User: My target is a superfamily 3 helicase domain protein from Bacillota: MVNLLIGPKGTGKTQIMIDLANKAVKDCNGNVVFIKKSHQDTFNLSFDIRVICMDDYAKVTGADAYLGFIYGMLSANHDIEAVFIDGLLKHSGISSDHMPAFIEELKNISKNDNVDFYVSLSAEKDSLAGVDMTDCTLLN

The starting nanobody is: QLQLVESGGGLVQAGGSMRLSCAASGSVIGDEMGWHRQAPGKQRELVAAIFGDDTHYDDSVKGRFTISRDNTKNTVYLQMNSLKVEDTAVYYCARREFGRGSRPYWGQGTQVTVSS

The predicted pose of the binder on its target:
Amino acid sequence: MVNLLIGPKGTGKTQIMIDLANKAVKDCNGNVVFIKKSHQDTFNLSFDIRVICMDDYAKVTGADAYLGFIYGMLSANHDIEAVFIDGLLKHSGISSDHMPAFIEELKNISKNDNVDFYVSLSAEKDSLAGVDMTDCTLLN
Amino acid sequence: QLQLVESGGGLVQAGGSMRLSCAASGSVIGDEMGWHRQAPGKQRELVAAIFGDDTHYDDSVKGRFTISRDNTKNTVYLQMNSLKVEDTAVYYCARREFGRGSRPYWGQGTQVTVSS
């Protein structure tokens, strides 16, 4: 399942993502990964959550590189059950015209690897009109 | 393989002070380090954390506890002042490596008992 949290900057999406991740790590038998832009404001994330800061991987930019990063992470860590991606548009370099295909591939990965994705986007909901919401959940 | 060894726990009277140490077997520069505690019958909770120069404290310990680090000794400290019976718990040191997706590592814990 791909879960989407969409809205303008400063609308509390990051806190919602943190709360969901902290709940998930208590409920999962496997591991939870939280992907974010920077090292700031991690103290609210449970120390049981694996945290990846994409500022440490500056060459991972654009849809194909980002998907390659996700594939590599999952192939090395078969016990991951949930992946939280906070602020995808802030750090990924994925253009709005590539976002529908990117979301479709997250759905394929979710189905094939039995992983739930939670993705927050600082965007207007209309900017994602090309996204097929089949097998997606809008959380806000 | 990084190892975390807590020390400094024990029995102390209420109102007293104690310093916990967490010695790491290697460099912890660039890591988030934290002290957690687990009282009998309760879930483990964050007490204090440090990343670089930034620190964070649970509201129940603000003004009484201080987290610090000495990077030349690869050691994190928790100075605990004005101790209360409610501070009685096993205290755990934890490490989170950023940017690598590494699993977090936890120490074995040290018992702190505050008597009235």

How does it sit?

Reply: All structures and binding effects here are computed, not measured. Numbering is sequential along each chain, not an antibody scheme.

The binder's His36, Ala94, Pro104 and Trp106 gather around target Phe47, while CDR2 covers target Phe43. Binder Glu32 hydrogen-bonds to target Thr42. In CDR3, Arg96 bonds to the target backbone at Thr42, Leu45 and Ser46, and Phe98 rests against target His39, Thr42, Val51 and Cys53. This is our first baseline.

User: How do p.His56Phe and p.Arg103Trp alter the interaction?

Reply: It is predicted to be greatly diminished. Binder His56 originally touches target Phe43, and binder Arg103 forms a salt bridge with target Asp79. Losing that bridge may matter, but the mutant cannot be placed reliably.

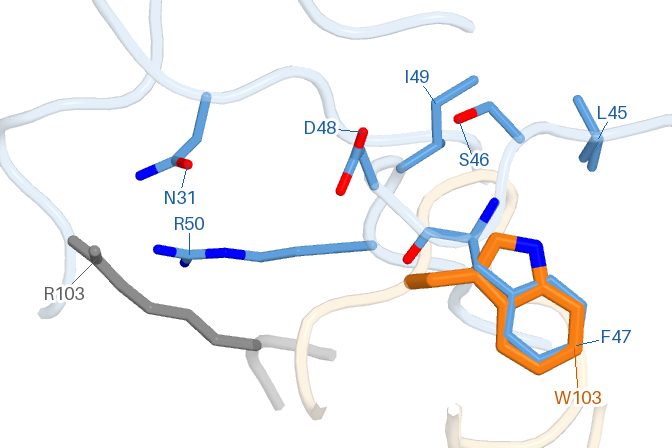
p.Arg103Trp overlaid on the baseline pose, old side chain gray and new orange, with target residues including Asp48 and Arg50 in blue. These views use one predicted model apiece and draw its polar contacts as dashes; the discussion ignores those that don't recur across predictions.

User: Do p.Glu32Met and p.His56Tyr make the association less stable?

Reply: No, modelled stability is about the same. Methionine trades the hydrogen bond to target Thr42 for packing, and tyrosine still meets target Phe43. The baseline stays.

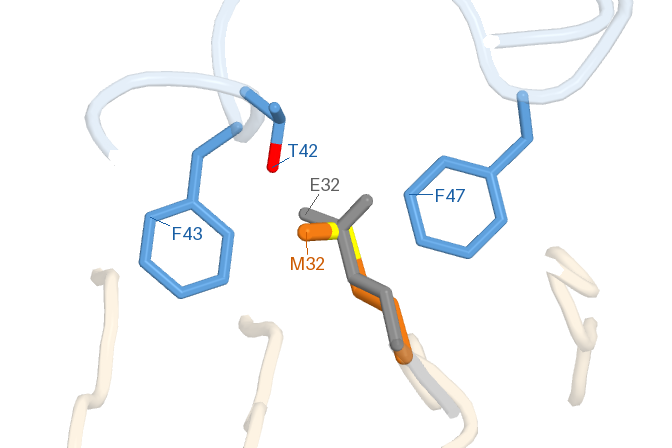
p.Glu32Met with target Thr42, Phe43 and Phe47.

User: What is expected from p.Gly99Trp and p.Pro104Lys?

Reply: Much weaker predicted binding. In the baseline, the glycine backbone bonds to target Tyr57, and the proline lies against target Phe47 and Asp48. Tryptophan may crowd the loop, though no dependable pose shows this.

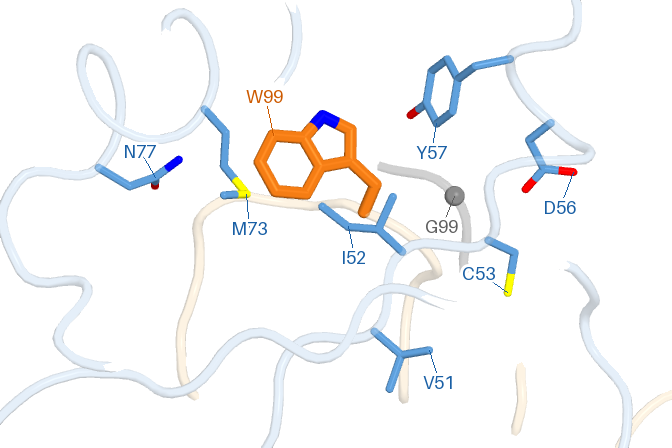
p.Gly99Trp overlaid on the baseline pose, near target Val51 and Tyr57.

User: What do p.Gly34Tyr and p.Asp54Val do to the interaction?

Reply: It weakens sharply in the prediction, with no clear pose. The glycine originally grazes target Phe47 and the aspartate contacts target Phe43. There may be too little room for tyrosine.

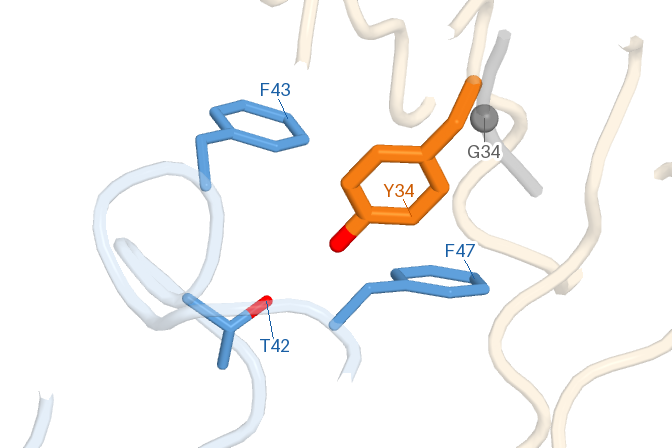
p.Gly34Tyr with target Thr42, Phe43 and Phe47.

User: Do p.Arg96Leu and p.Phe98Tyr destabilize the complex?

Reply: Yes, computed stability falls greatly. The mutant's placement is uncertain, but leucine cannot reproduce arginine's hydrogen bonds to the target backbone. Tyrosine also adds a hydroxyl to a ring that sits against target Val51 in the baseline.

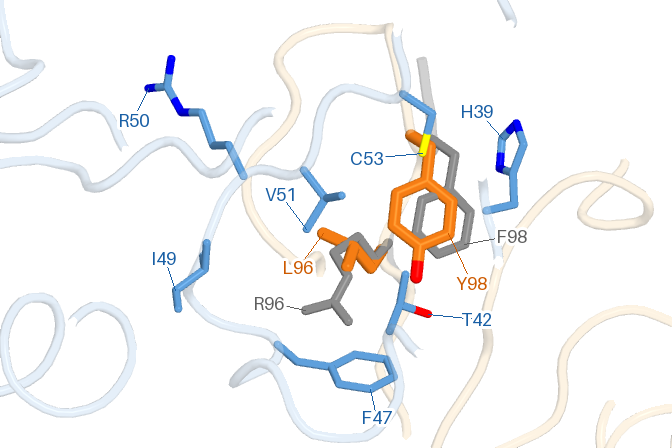
p.Arg96Leu and p.Phe98Tyr overlaid on the baseline pose, near target Thr42 and Val51.

User: What should I expect of p.Thr55Arg and p.Gly101Lys?

Reply: Weaker predicted binding. The threonine only brushes target Phe43, and the glycine target Arg50 and Ile52. Lysine might repel that arginine, but there is no trustworthy pose to check.

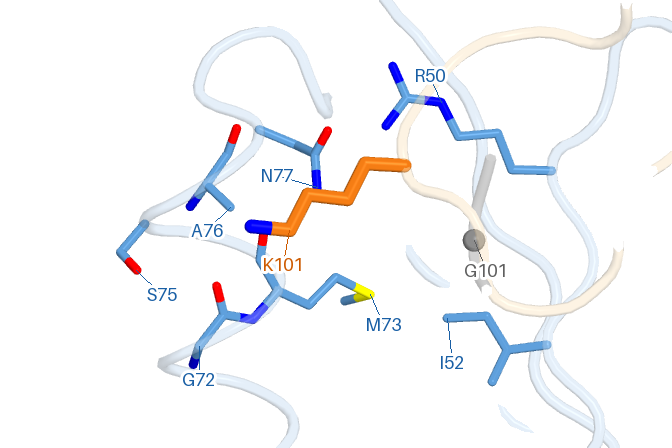
p.Gly101Lys overlaid on the baseline pose, near target Arg50 and Ile52.

User: How do p.Phe98Asp and p.Pro104Ser change the interaction?

Reply: It is predicted to strengthen, making this the baseline. Aspartate replaces the ring's packing with a hydrogen bond to target His39. Serine exchanges proline's packing for a bond to the backbone of target Phe47, which binder His36 now also bonds. The whole pose shifts, so neither mutation can be credited alone.

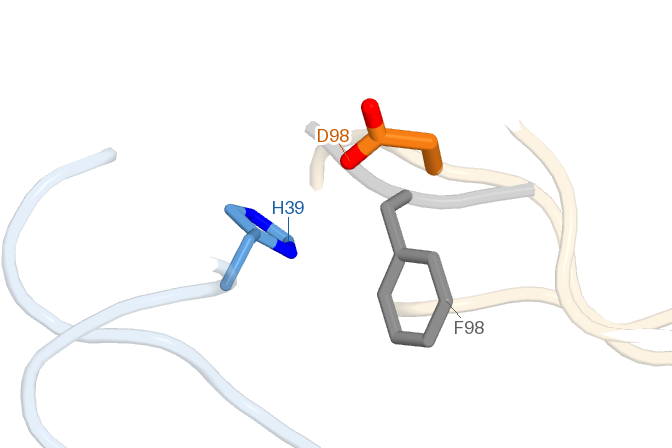
p.Phe98Asp near target His39, with the old binder laid onto the new pose.

User: Is the association less stable with p.Glu32Asp and p.Arg95Ile?

Reply: Yes, modelled stability drops. Aspartate regains a bond to target Thr42 that the baseline lacks, while binder position 95 stays peripheral. However, the pose moves again, costing the bond from binder His36 and a salt bridge between binder Arg44 and target Asp48.

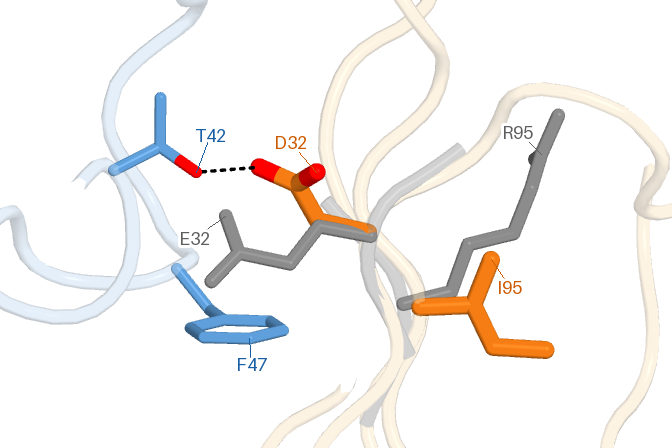
p.Glu32Asp and p.Arg95Ile near target Thr42 and Phe47, with the old binder superimposed.

User: What is the likely outcome of p.Ser102Gly?

Reply: Improved predicted binding, and it is carried forward. Serine's contacts with target Val51 disappear, but binder Gly99 and Arg100 gain backbone-to-backbone bonds with target Cys53 and Val51, respectively. Glycine's flexibility plausibly lets CDR3 settle along this strand.

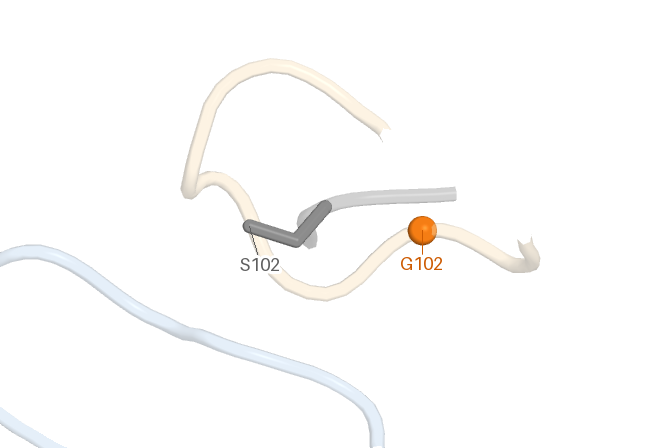
p.Ser102Gly with the old binder superimposed and no target residue close enough to draw.

User: How do p.Asp98Phe and p.Arg100Ile affect the interaction?

Reply: The computed interaction is enhanced, and both join the baseline. Aspartate makes little contact by now, whereas phenylalanine recovers its original packing. Isoleucine reaches target Phe69 and Met73, where arginine leaned on target Tyr57. Burying more nonpolar surface probably helps.

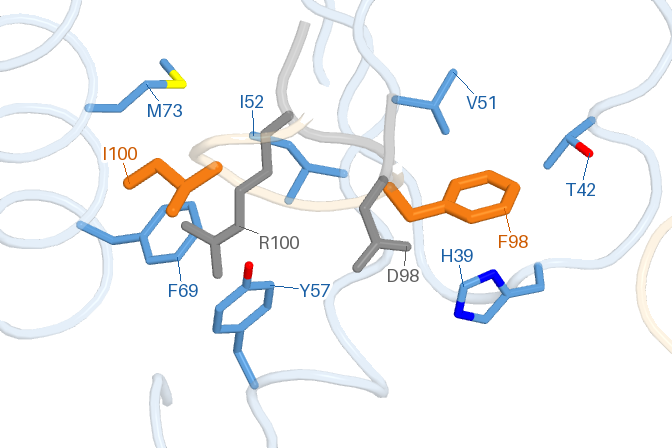
p.Asp98Phe and p.Arg100Ile near target His39, Phe69 and Met73, with the old binder superimposed.

User: Do p.Glu32Tyr and p.Ile100Val loosen the association?

Reply: Yes, it is predicted to be far less stable. Yet tyrosine keeps glutamate's contacts and adds bonds to the target backbone, while valine still touches target Phe69 and Met73. The contacts do not explain the loss.

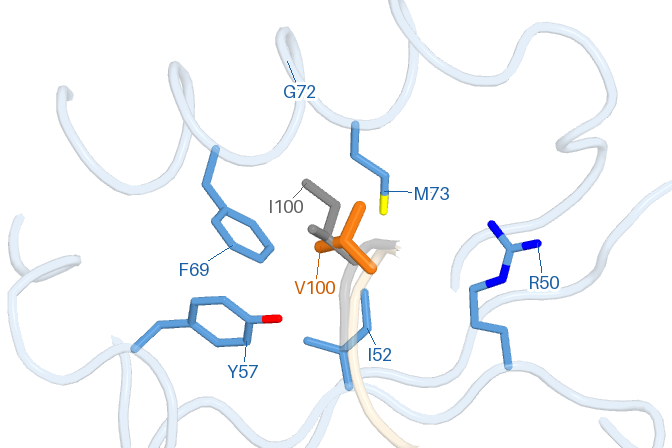
p.Ile100Val with target Tyr57, Phe69 and Met73.

User: What is expected from p.Ala94Val and p.Ser104Arg?

Reply: Diminished binding is expected. Valine retains alanine's contact with target Phe47. Arginine swaps serine's bond to that residue for bonds to target Asn31 and Asp48, but approaches target Arg50, so repulsion may contribute.

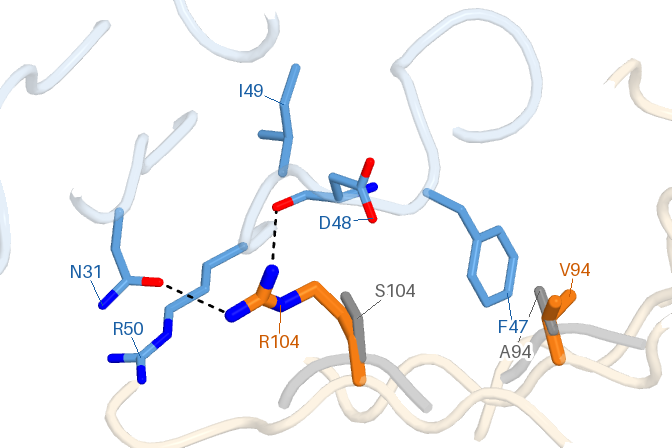
p.Ala94Val and p.Ser104Arg with target Asn31, Phe47, Asp48 and Arg50.

User: How does p.Glu32Arg alter the interaction?

Reply: The modelled interaction is greatly diminished. Arginine bonds to target Thr42 and His39 but loses glutamate's packing against target Phe43 and Phe47. Two CDR3 backbone bonds also go, suggesting that the disturbance spreads.

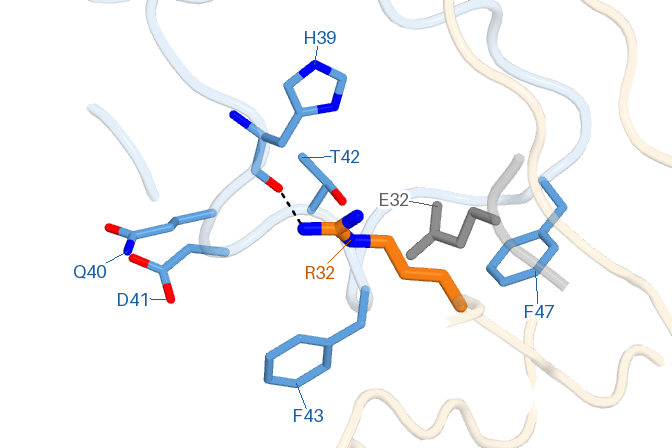
p.Glu32Arg with target His39, Thr42, Phe43 and Phe47.

User: Do p.Gly34Pro and p.Gly99Lys reduce stability?

Reply: Yes, predicted stability falls steeply. Proline makes fuller contact with target Phe47, but lysine loses glycine's backbone pairing with target Val51 and hardly reaches target Tyr57. Binder Glu32 also loses its hydrogen bond. Either mutation could be distorting its loop.

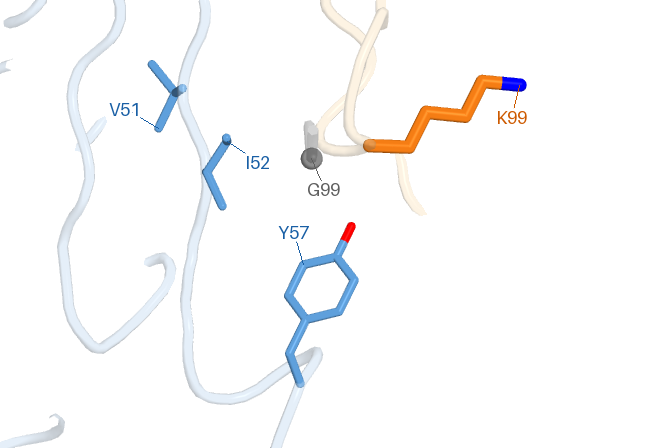
p.Gly99Lys with target Val51, Ile52 and Tyr57.

User: What should I expect of p.Arg95Lys and p.Ile100Pro?

Reply: Better predicted binding, so both are kept. Lysine, like arginine, only skims target Phe47. Proline keeps isoleucine's packing and extends it to target Ile52 and Tyr57, while its backbone bond moves from target Tyr57 to Arg50. Its rigid ring may steady the loop, though its effect is not isolated.

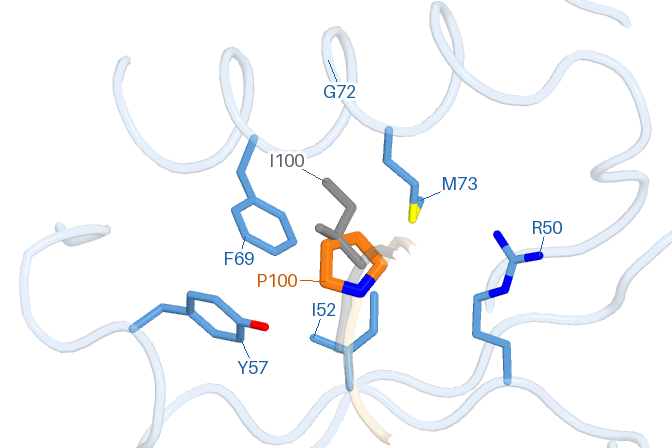
p.Ile100Pro with target Arg50, Ile52, Tyr57, Phe69 and Met73.

User: What do p.His56Val and p.Gly99Phe do to the interaction?

Reply: It is computed to weaken greatly. Valine preserves contact with target Phe43. Phenylalanine meets target Tyr57 but gives up the pairing with target Val51, and binder Pro100 loses its backbone bond. The new packing apparently cannot compensate.

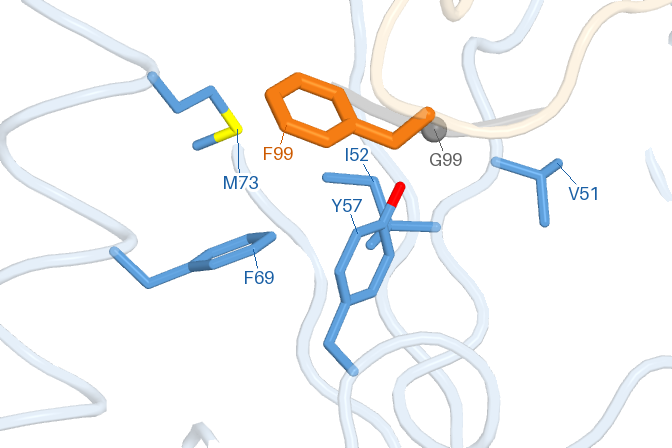
p.Gly99Phe with target Val51, Ile52 and Tyr57.

User: Do p.Arg96Val and p.Phe98Trp make the association less stable?

Reply: Yes, far less stable in the prediction. Tryptophan touches the same residues as phenylalanine, while valine loses all of arginine's bonds to the target backbone, which seems the likelier cause.

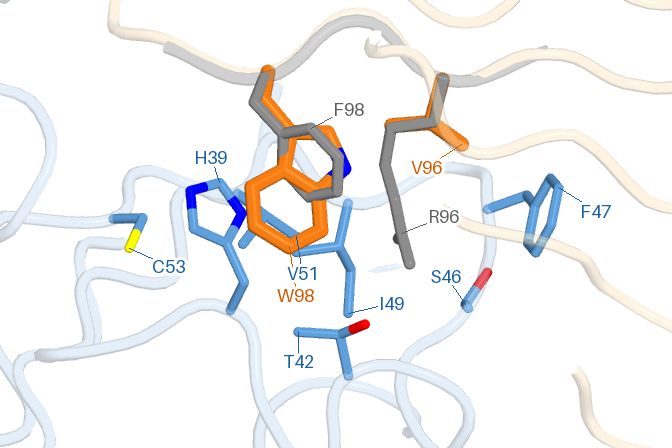
p.Arg96Val and p.Phe98Trp with target Thr42, Ser46, Phe47 and Val51.

User: Which design comes out best?

Reply: The one carrying p.Arg95Lys, p.Arg100Pro, p.Ser102Gly and p.Pro104Ser, predicted to bind far better than the start, with a confidently modelled interface: QLQLVESGGGLVQAGGSMRLSCAASGSVIGDEMGWHRQAPGKQRELVAAIFGDDTHYDDSVKGRFTISRDNTKNTVYLQMNSLKVEDTAVYYCAKREFGPGGRSYWGQGTQVTVSS

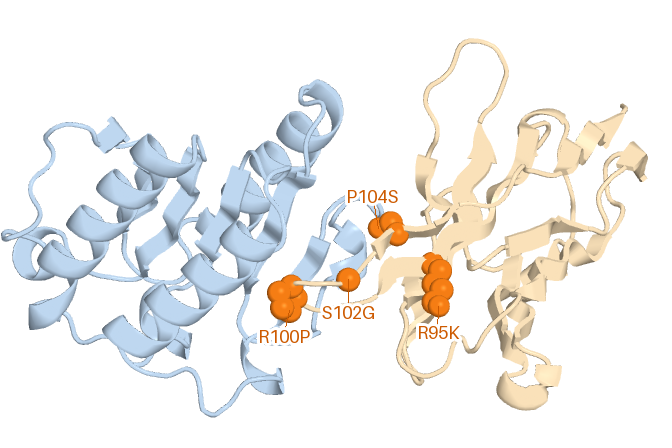
The final complex, target pale blue and binder pale orange, with side chains that differ from the start as orange spheres.

User: What does this target want from a binder?

Reply: The predictions favor covering target Phe43 and Phe47, using binder Glu32, His36, Phe51, His56, Ala94 and Trp106, and hydrogen-bonding to the neighboring target backbone through binder Arg96 and Ser104. In CDR3, they favor glycines at 99 and 102 along the target's strand, Phe98 for packing in the final pose, and a compact proline at 100 against target Phe69 and Met73.

They disfavor arginine at binder position 32, although methionine appears tolerated there. On the less direct evidence of paired mutations, they also disfavor replacing binder Arg96, enlarging binder Gly34 or Gly99, and adding positive charge near target Arg50.